Biochemist: The target is a SAM-dependent methyltransferase from Bradyrhizobium.

Target sequence: MPDLTEDALRRSGIKRSMRVLDLQCGTGEASLLIARLTGYCGLVVGVDRSAEAVDAAERRATLAGCCYWTRFVTADPTAFVPHGRFDAAVVRLPLLRQVKRVTFLRLSDCVRPGGILLVLGKPAGDVDSILHRFGSRLS

Starting minibinder: MLKKDVEKIVKENPELIDENKDGYAVAIFADDGNDLLYPAKDKKSAKKLRKKISKKLSKKYDIFVRVGKYKIDKNGNIIEELPLIIIKD

Predicted starting complex, target first:
Amino acid sequence: MPDLTEDALRRSGIKRSMRVLDLQCGTGEASLLIARLTGYCGLVVGVDRSAEAVDAAERRATLAGCCYWTRFVTADPTAFVPHGRFDAAVVRLPLLRQVKRVTFLRLSDCVRPGGILLVLGKPAGDVDSILHRFGSRLS
Amino acid sequence: MLKKDVEKIVKENPELIDENKDGYAVAIFADDGNDLLYPAKDKKSAKKLRKKISKKLSKKYDIFVRVGKYKIDKNGNIIEELPLIIIKD
């Protein structure tokens, strides 16, 4: 919701025609900003465990005129398994702090090689610890 | 142990492995960071090996088994392409 989220999305490299996954999409605020970046040739899939939040996100998308390239799914964001990979995914830092390394790596695999994993949140001195979980001991 | 159990499956399926070929590999990620990588003959072989490892070992171990692409750098090291990770406030 804050201007920092919009600024992060604008500077993220998310652009026209991308397929983007928004984990813990809430009522769709970030998903709709992403939908403006991708345009109608892209796709935004928002996932949230709250059916009420998903319903609100769908209504917001309809009112904003982007319901044709946004999809919202009621599901556990940490267990969501899409059919294909995305060009980018947006995740919230508090979610990453709560999951095991294996779970996080599985979520990051939703993004194609060379794609973008955008982590939104306020660092608390643990950025290096979080990044270590990504880069340990492969290749 | 995970490594021994994985090695047993790999040895039982030698036709799926090609240590001298660029391309697809099966990576096994564990919470302790002791990850394993096995170059596969091709994409289909990598997918088949992933399924065999997942089917036999995912109940016993908390692991993520993945098919990935890899390249060999100029020093002979295997590298895997990963997403660009951006952390924003």

Structural biologist: Every structure and binding outcome here is a computed prediction, not an experimental measurement.

Biochemist: Does F29R + D35Y make the starting design a better binder?

Structural biologist: No, a worse one, by prediction. Binder strand residue F29 rests against target L105, and loop residue D35 forms a salt bridge with target R101. The mutant cannot be placed reliably. Putting charge beside a leucine or losing the ion pair could each be responsible.

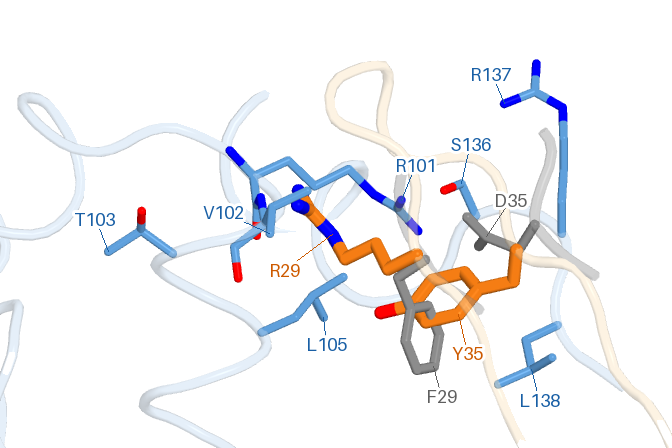
F29R + D35Y overlaid on the earlier pose near target R101 and L105, with old side chains gray, new ones orange and target residues blue. Each close-up shows one of several predicted models, with close polar atoms joined by dashes; the description keeps to bonds found in a majority of the models.

Biochemist: Consider F29E + I79Q. Does it raise, lower or preserve binding?

Structural biologist: It lowers predicted binding, again leaving the pose uncertain. Binder strand residue I79 has no consistent target contact, so I suspect the loss of F29 against target L105, though I79Q could disturb the fold.

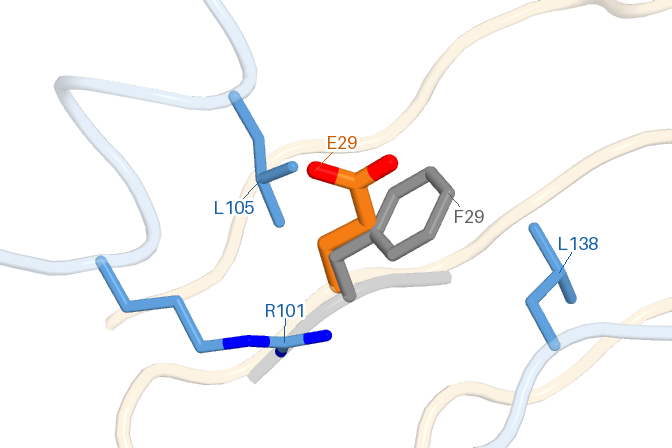
F29E overlaid on the earlier pose near target R101, L105 and L138.

Biochemist: If F64D + I87V were the only difference, would binding stay the same?

Structural biologist: No, it is predicted to decrease. Binder F64 lies across target helix residues L105, R106 and D109, while I87, on another strand, meets target V119 and L131. No dependable pose emerges. Both mutations remove hydrophobic surface, and aspartate might also repel D109.

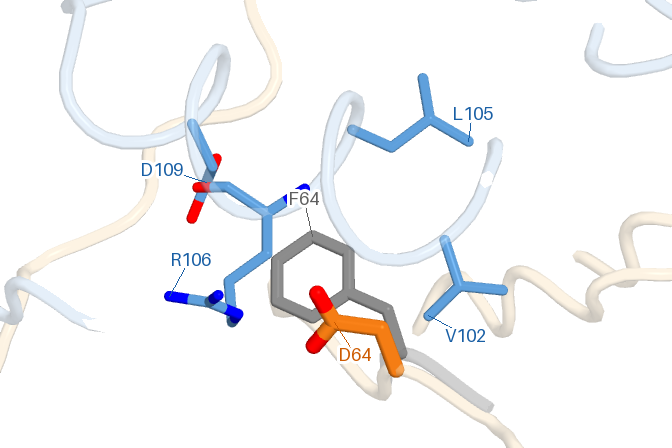
F64D overlaid on the earlier pose near target L105, R106 and D109.

Biochemist: Does L84K + K88D improve the binder?

Structural biologist: Yes, the prediction improves. Both sit on the binder's terminal strand, which pairs with a target strand. Position 84 keeps its backbone hydrogen bonds to target G115 and L117. K88 lies near the like charge of target R11, whereas D88 forms a salt bridge with it, despite giving up contacts with target L118 and G121. Relieving that repulsion plausibly helps, though neither mutation is tested alone. This becomes the working design.

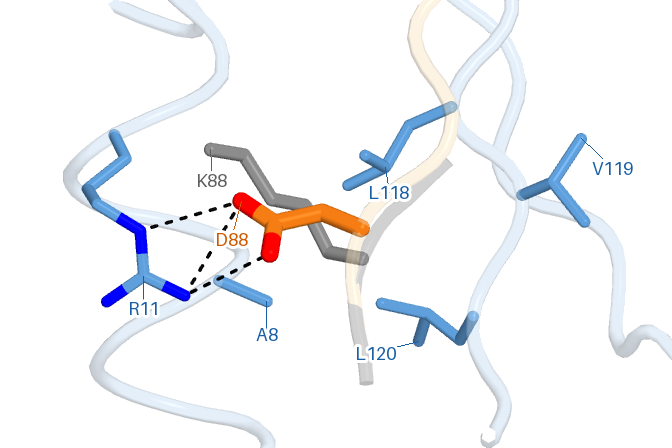
K88D beside target A8, R11, L118 and V119.

Biochemist: Consider F64K + P83S. Does binding rise, fall or hold?

Structural biologist: It falls sharply in the prediction, with no trustworthy pose. The binder loses the ring that covers target L105 and the loop proline that meets target V111. Serine may also loosen the approach to the terminal strand.

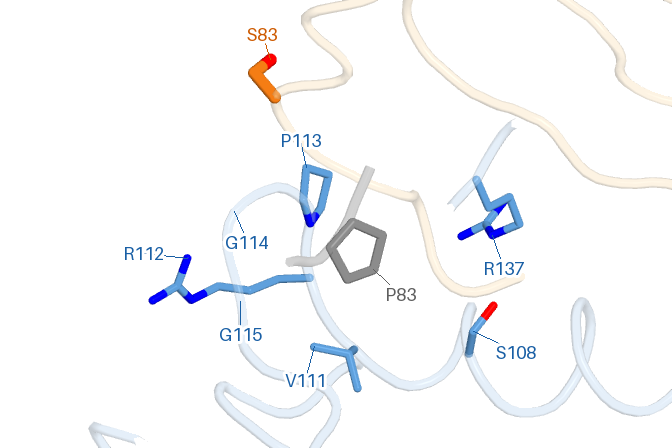
P83S overlaid on the earlier pose near target S108, V111 and P113.

Biochemist: With only I63Q + D89M changed, would binding stay the same?

Structural biologist: No, a large decrease is predicted, and the placement is uncertain. Binder loop residue I63 only grazes target V102 and R106, and terminal D89 rests against target P123. Those modest contacts don't explain so large a loss.

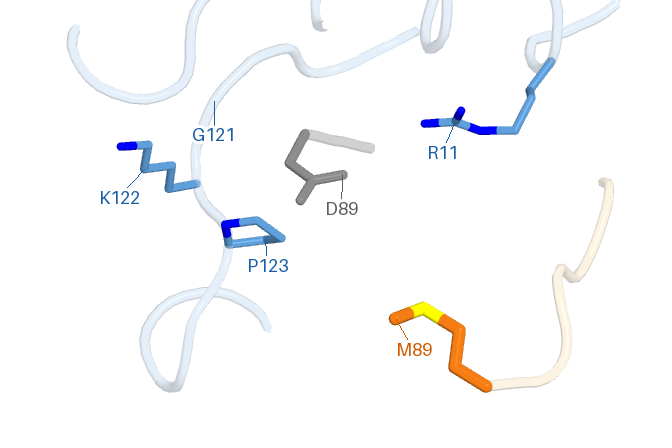
D89M overlaid on the earlier pose near target K122 and P123.

Biochemist: Does P83A + I87S give a better binder?

Structural biologist: No, a worse one in the model. Binder A83 still reaches target V111, as proline does. But where I87 meets target V119, P123, V127 and L131, serine retains only P123. A small polar side chain probably leaves that hydrophobic patch poorly covered.

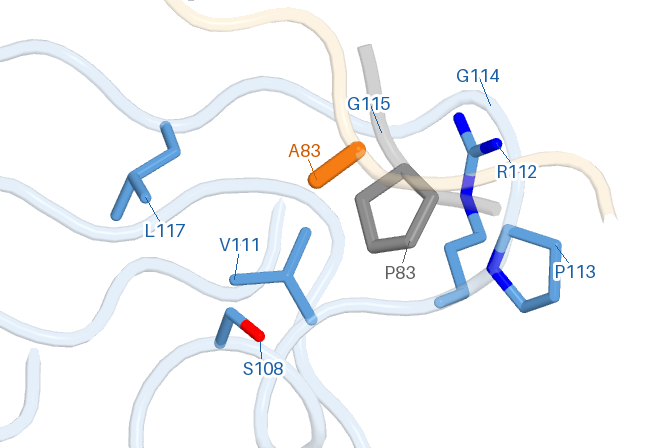
P83A beside target S108, V111 and P113.

Biochemist: Consider F29W + F64Y. What happens to binding?

Structural biologist: Predicted binding is about preserved. Binder W29 keeps the contact with target L105. Y64 loses its own L105 contact but stays against target R106 and D109, adding a hydrogen bond to D109. Other aromatics seem acceptable here, without a clear gain, so the working design stays.

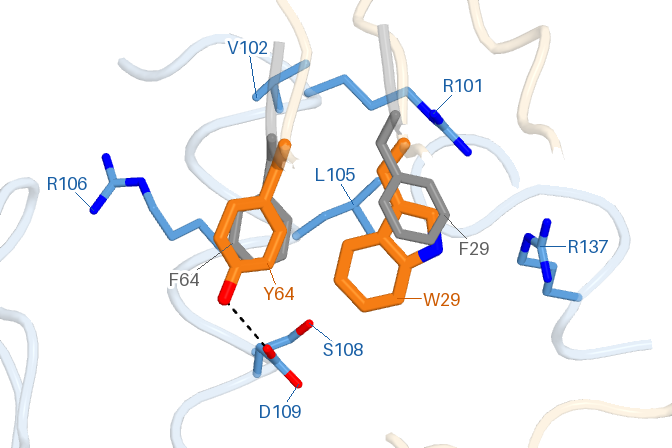
F29W + F64Y beside target L105, R106 and D109.

Biochemist: If L82F + K84Q were the only difference, would binding hold?

Structural biologist: Yes, it is expected to stay about the same. Binder loop position 82 keeps its backbone hydrogen bond to target G114, and the new ring touches target S136. Q84 pairs with target G115 and L117 just as lysine does. Backbone bonding probably explains the tolerance. Neither mutation is kept.

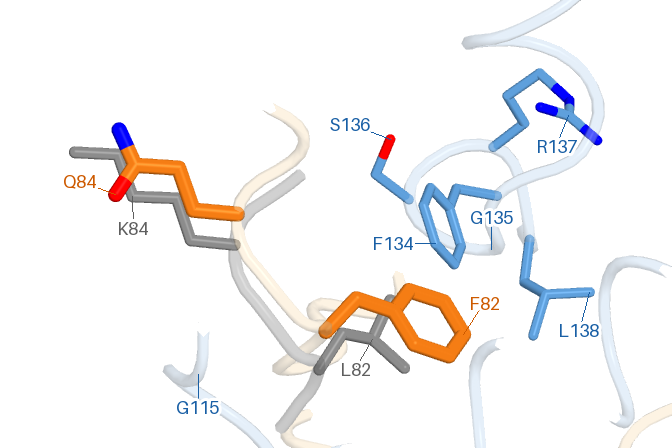
L82F + K84Q near target G115, F134 and S136.

Biochemist: Does E80P + I85L make it a better binder?

Structural biologist: Yes, by prediction. Binder strand residue E80 has no lasting target contact, whereas P80 meets target L138, as binder L37 now does too. On the terminal strand, L85 keeps isoleucine's contacts with target F104 and L117 and adds L131. Fuller hydrophobic coverage may outweigh the lost backbone bond between binder L82 and target G114. Both mutations join the working design.

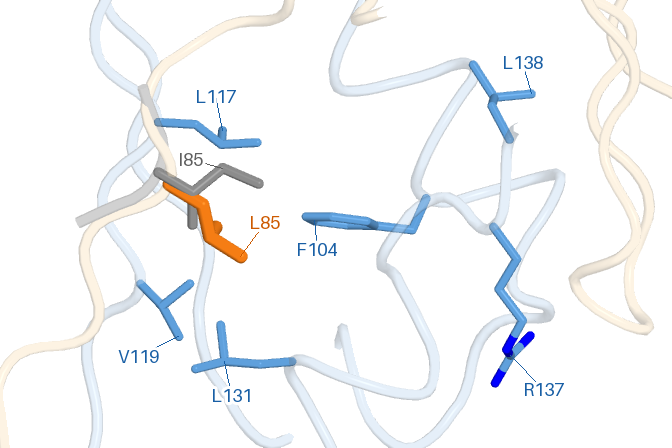
I85L beside target F104, L117 and L131.

Biochemist: Consider D35E + D88V. Does it raise, lower or preserve binding?

Structural biologist: It lowers predicted binding greatly. Binder E35 keeps the salt bridge with target R101 but trades a hydrogen bond to target S136 for contacts with R137 and L138. V88 loses the salt bridge with target R11, while gaining backbone bonds to V119 and G121. Binder L37 and L85 also lose their contacts with target L138 and L117, respectively. The blame can't be assigned to either mutation alone.

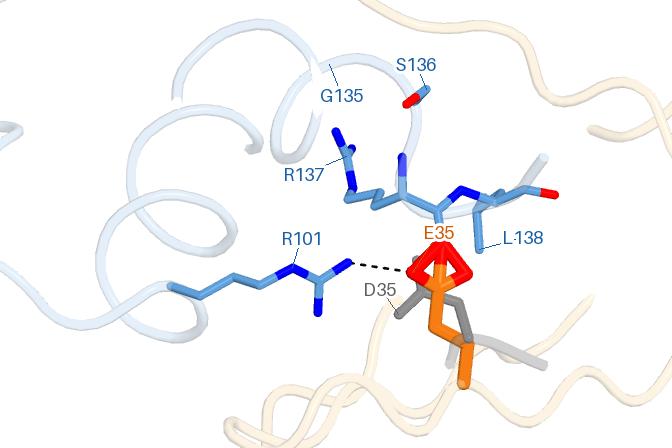
D35E beside target R101, S136, R137 and L138.

Biochemist: With just R66K + I87L, would binding remain the same?

Structural biologist: No, the model has it decreasing. Binder strand position 66 keeps both its salt bridge with target D109 and its proximity to positively charged target R85. L87 still meets target V119 and V127, but both it and binder L85 lose target L131. Isoleucine's shape may suit that patch better.

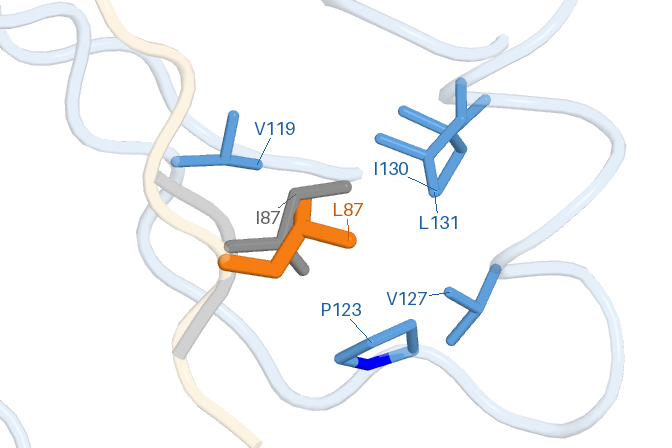
I87L beside target V119, V127 and L131.

Biochemist: Does D31N + G33M improve binding?

Structural biologist: No, it's essentially no different in the prediction. In this binder loop, N31 retains aspartate's hydrogen bonds to the backbone of target R101 and V102, so charge seems dispensable there. M33, like glycine, only brushes target R137. Neighboring contacts reshuffle, and the working design stays.

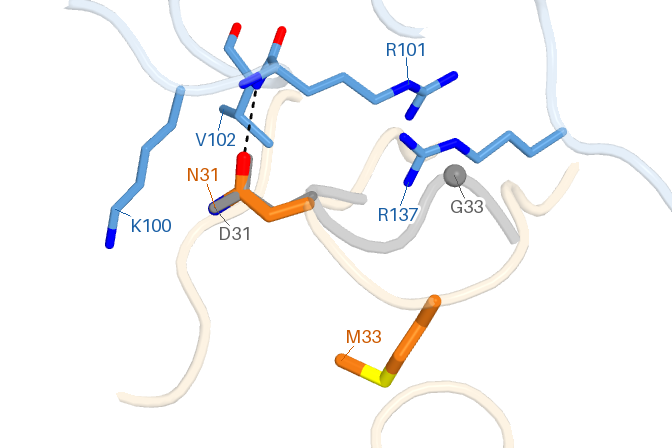
D31N + G33M beside target K100, R101, V102 and R137.

Biochemist: Consider L37I + R66W. Which way does binding go?

Structural biologist: Up, according to the prediction. Binder strand position 37 meets target L138 either way. W66 gives up the salt bridge and hardly reaches target D109, but it also removes a positive charge near target R85. That relief might help, although the contacts don't clearly explain the gain, and binder D31 loses its hold on target V102. Both mutations enter the working design.

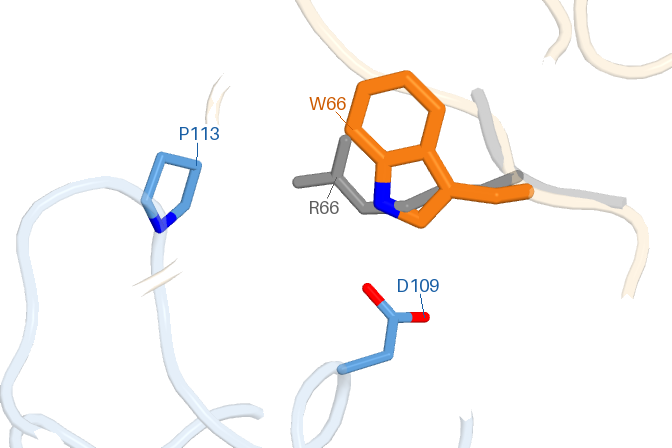
R66W near target D109 and P113.

Biochemist: If F29M + L36F were the only difference, would binding be unchanged?

Structural biologist: No, it is predicted to drop. Binder M29 still touches target L105, and strand position 36 goes from no regular contact to skimming target L138. Binder P83 loses target S108. Flexible methionine may cover L105 less well than a ring, but L36F could also contribute.

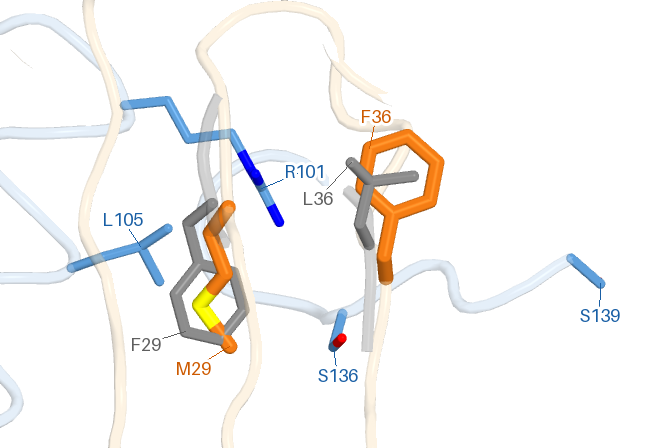
F29M + L36F near target R101, L105 and S136.

Biochemist: Does P83W + K84S make a better binder?

Structural biologist: No, a far worse one in the model, and in a different pose. Binder position 83 leaves target S108 and V111, with tryptophan meeting V119 and P123 instead. S84 loses the backbone bonds to target G115 and L117. The bulky ring may not fit proline's place, disrupting the strand pairing.

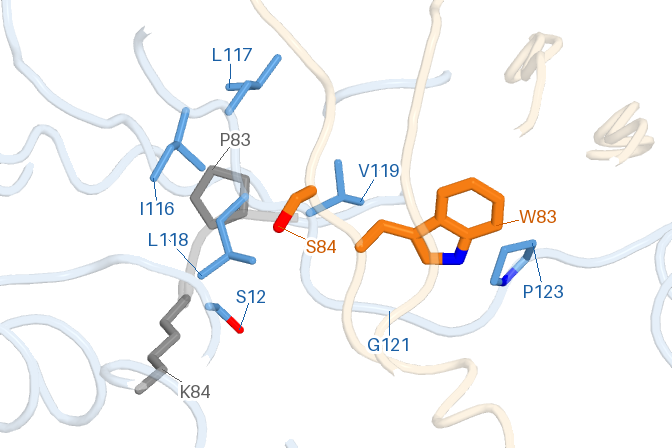
P83W + K84S near target L117, V119 and P123, with the old binder overlaid on the new pose.

Biochemist: Consider A30R + D88G. Does it raise, lower or preserve binding?

Structural biologist: It roughly preserves predicted binding. Binder loop position 30 keeps its backbone hydrogen bond to target R101. G88 loses target A8 and the R11 salt bridge but gains a backbone bond to V119, while binder L85 and I87 shed some hydrophobic contacts. The salt bridge therefore seems inessential. Neither mutation is kept.

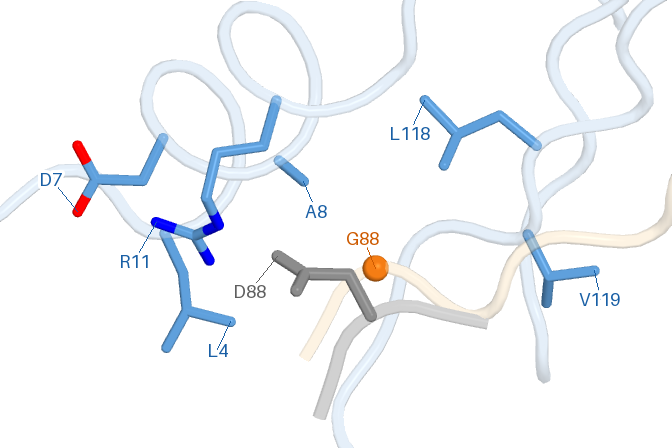
D88G beside target A8, R11 and V119.

Biochemist: Which design comes out best overall?

Structural biologist: The one carrying L37I + R66W + E80P + L84K + I85L + K88D. It is predicted to bind far better than the start, with a confidently modelled interface.

Final sequence: MLKKDVEKIVKENPELIDENKDGYAVAIFADDGNDLIYPAKDKKSAKKLRKKISKKLSKKYDIFVWVGKYKIDKNGNIIPELPKLIIDD

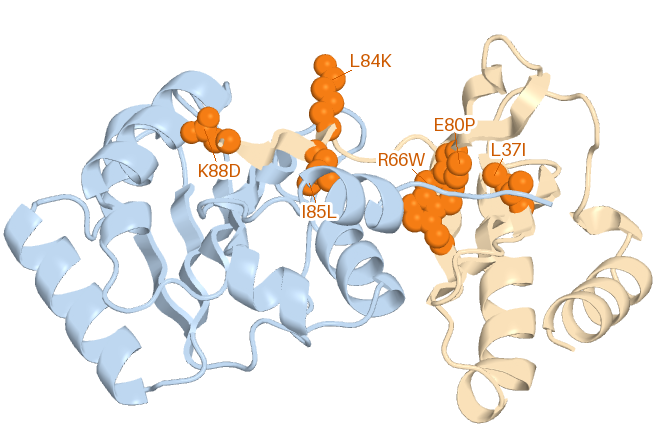
The final complex, with the target pale blue, the binder pale orange and side chains that differ from the start as orange spheres.

Biochemist: So what does this target want from a binder?

Structural biologist: The predictions favor a strand that pairs with target G115, L117 and V119 through the backbone of binder positions 84 and 86. Its side chains should be hydrophobic and well fitted: L85 against target F104, L117, L131 and F134, I86 against S12 and L118, and I87 against V119, V127, I130 and L131. Binder P83 leads into that strand, touching target S108 and V111.

They also favor aromatics at binder positions 29 and 64, over the target helix bearing L105, and a branched hydrophobic residue at 37 against target L138. Binder D35 and D62 complement target R101 and K100. Near target R11, binder position 88 accepts aspartate or glycine.

The predictions argue against charge at binder positions 29 and 64, replacing P83 or I87, and probably positive side chains facing target R11 or R85. Because the mutations come in pairs, each single-position preference remains an inference.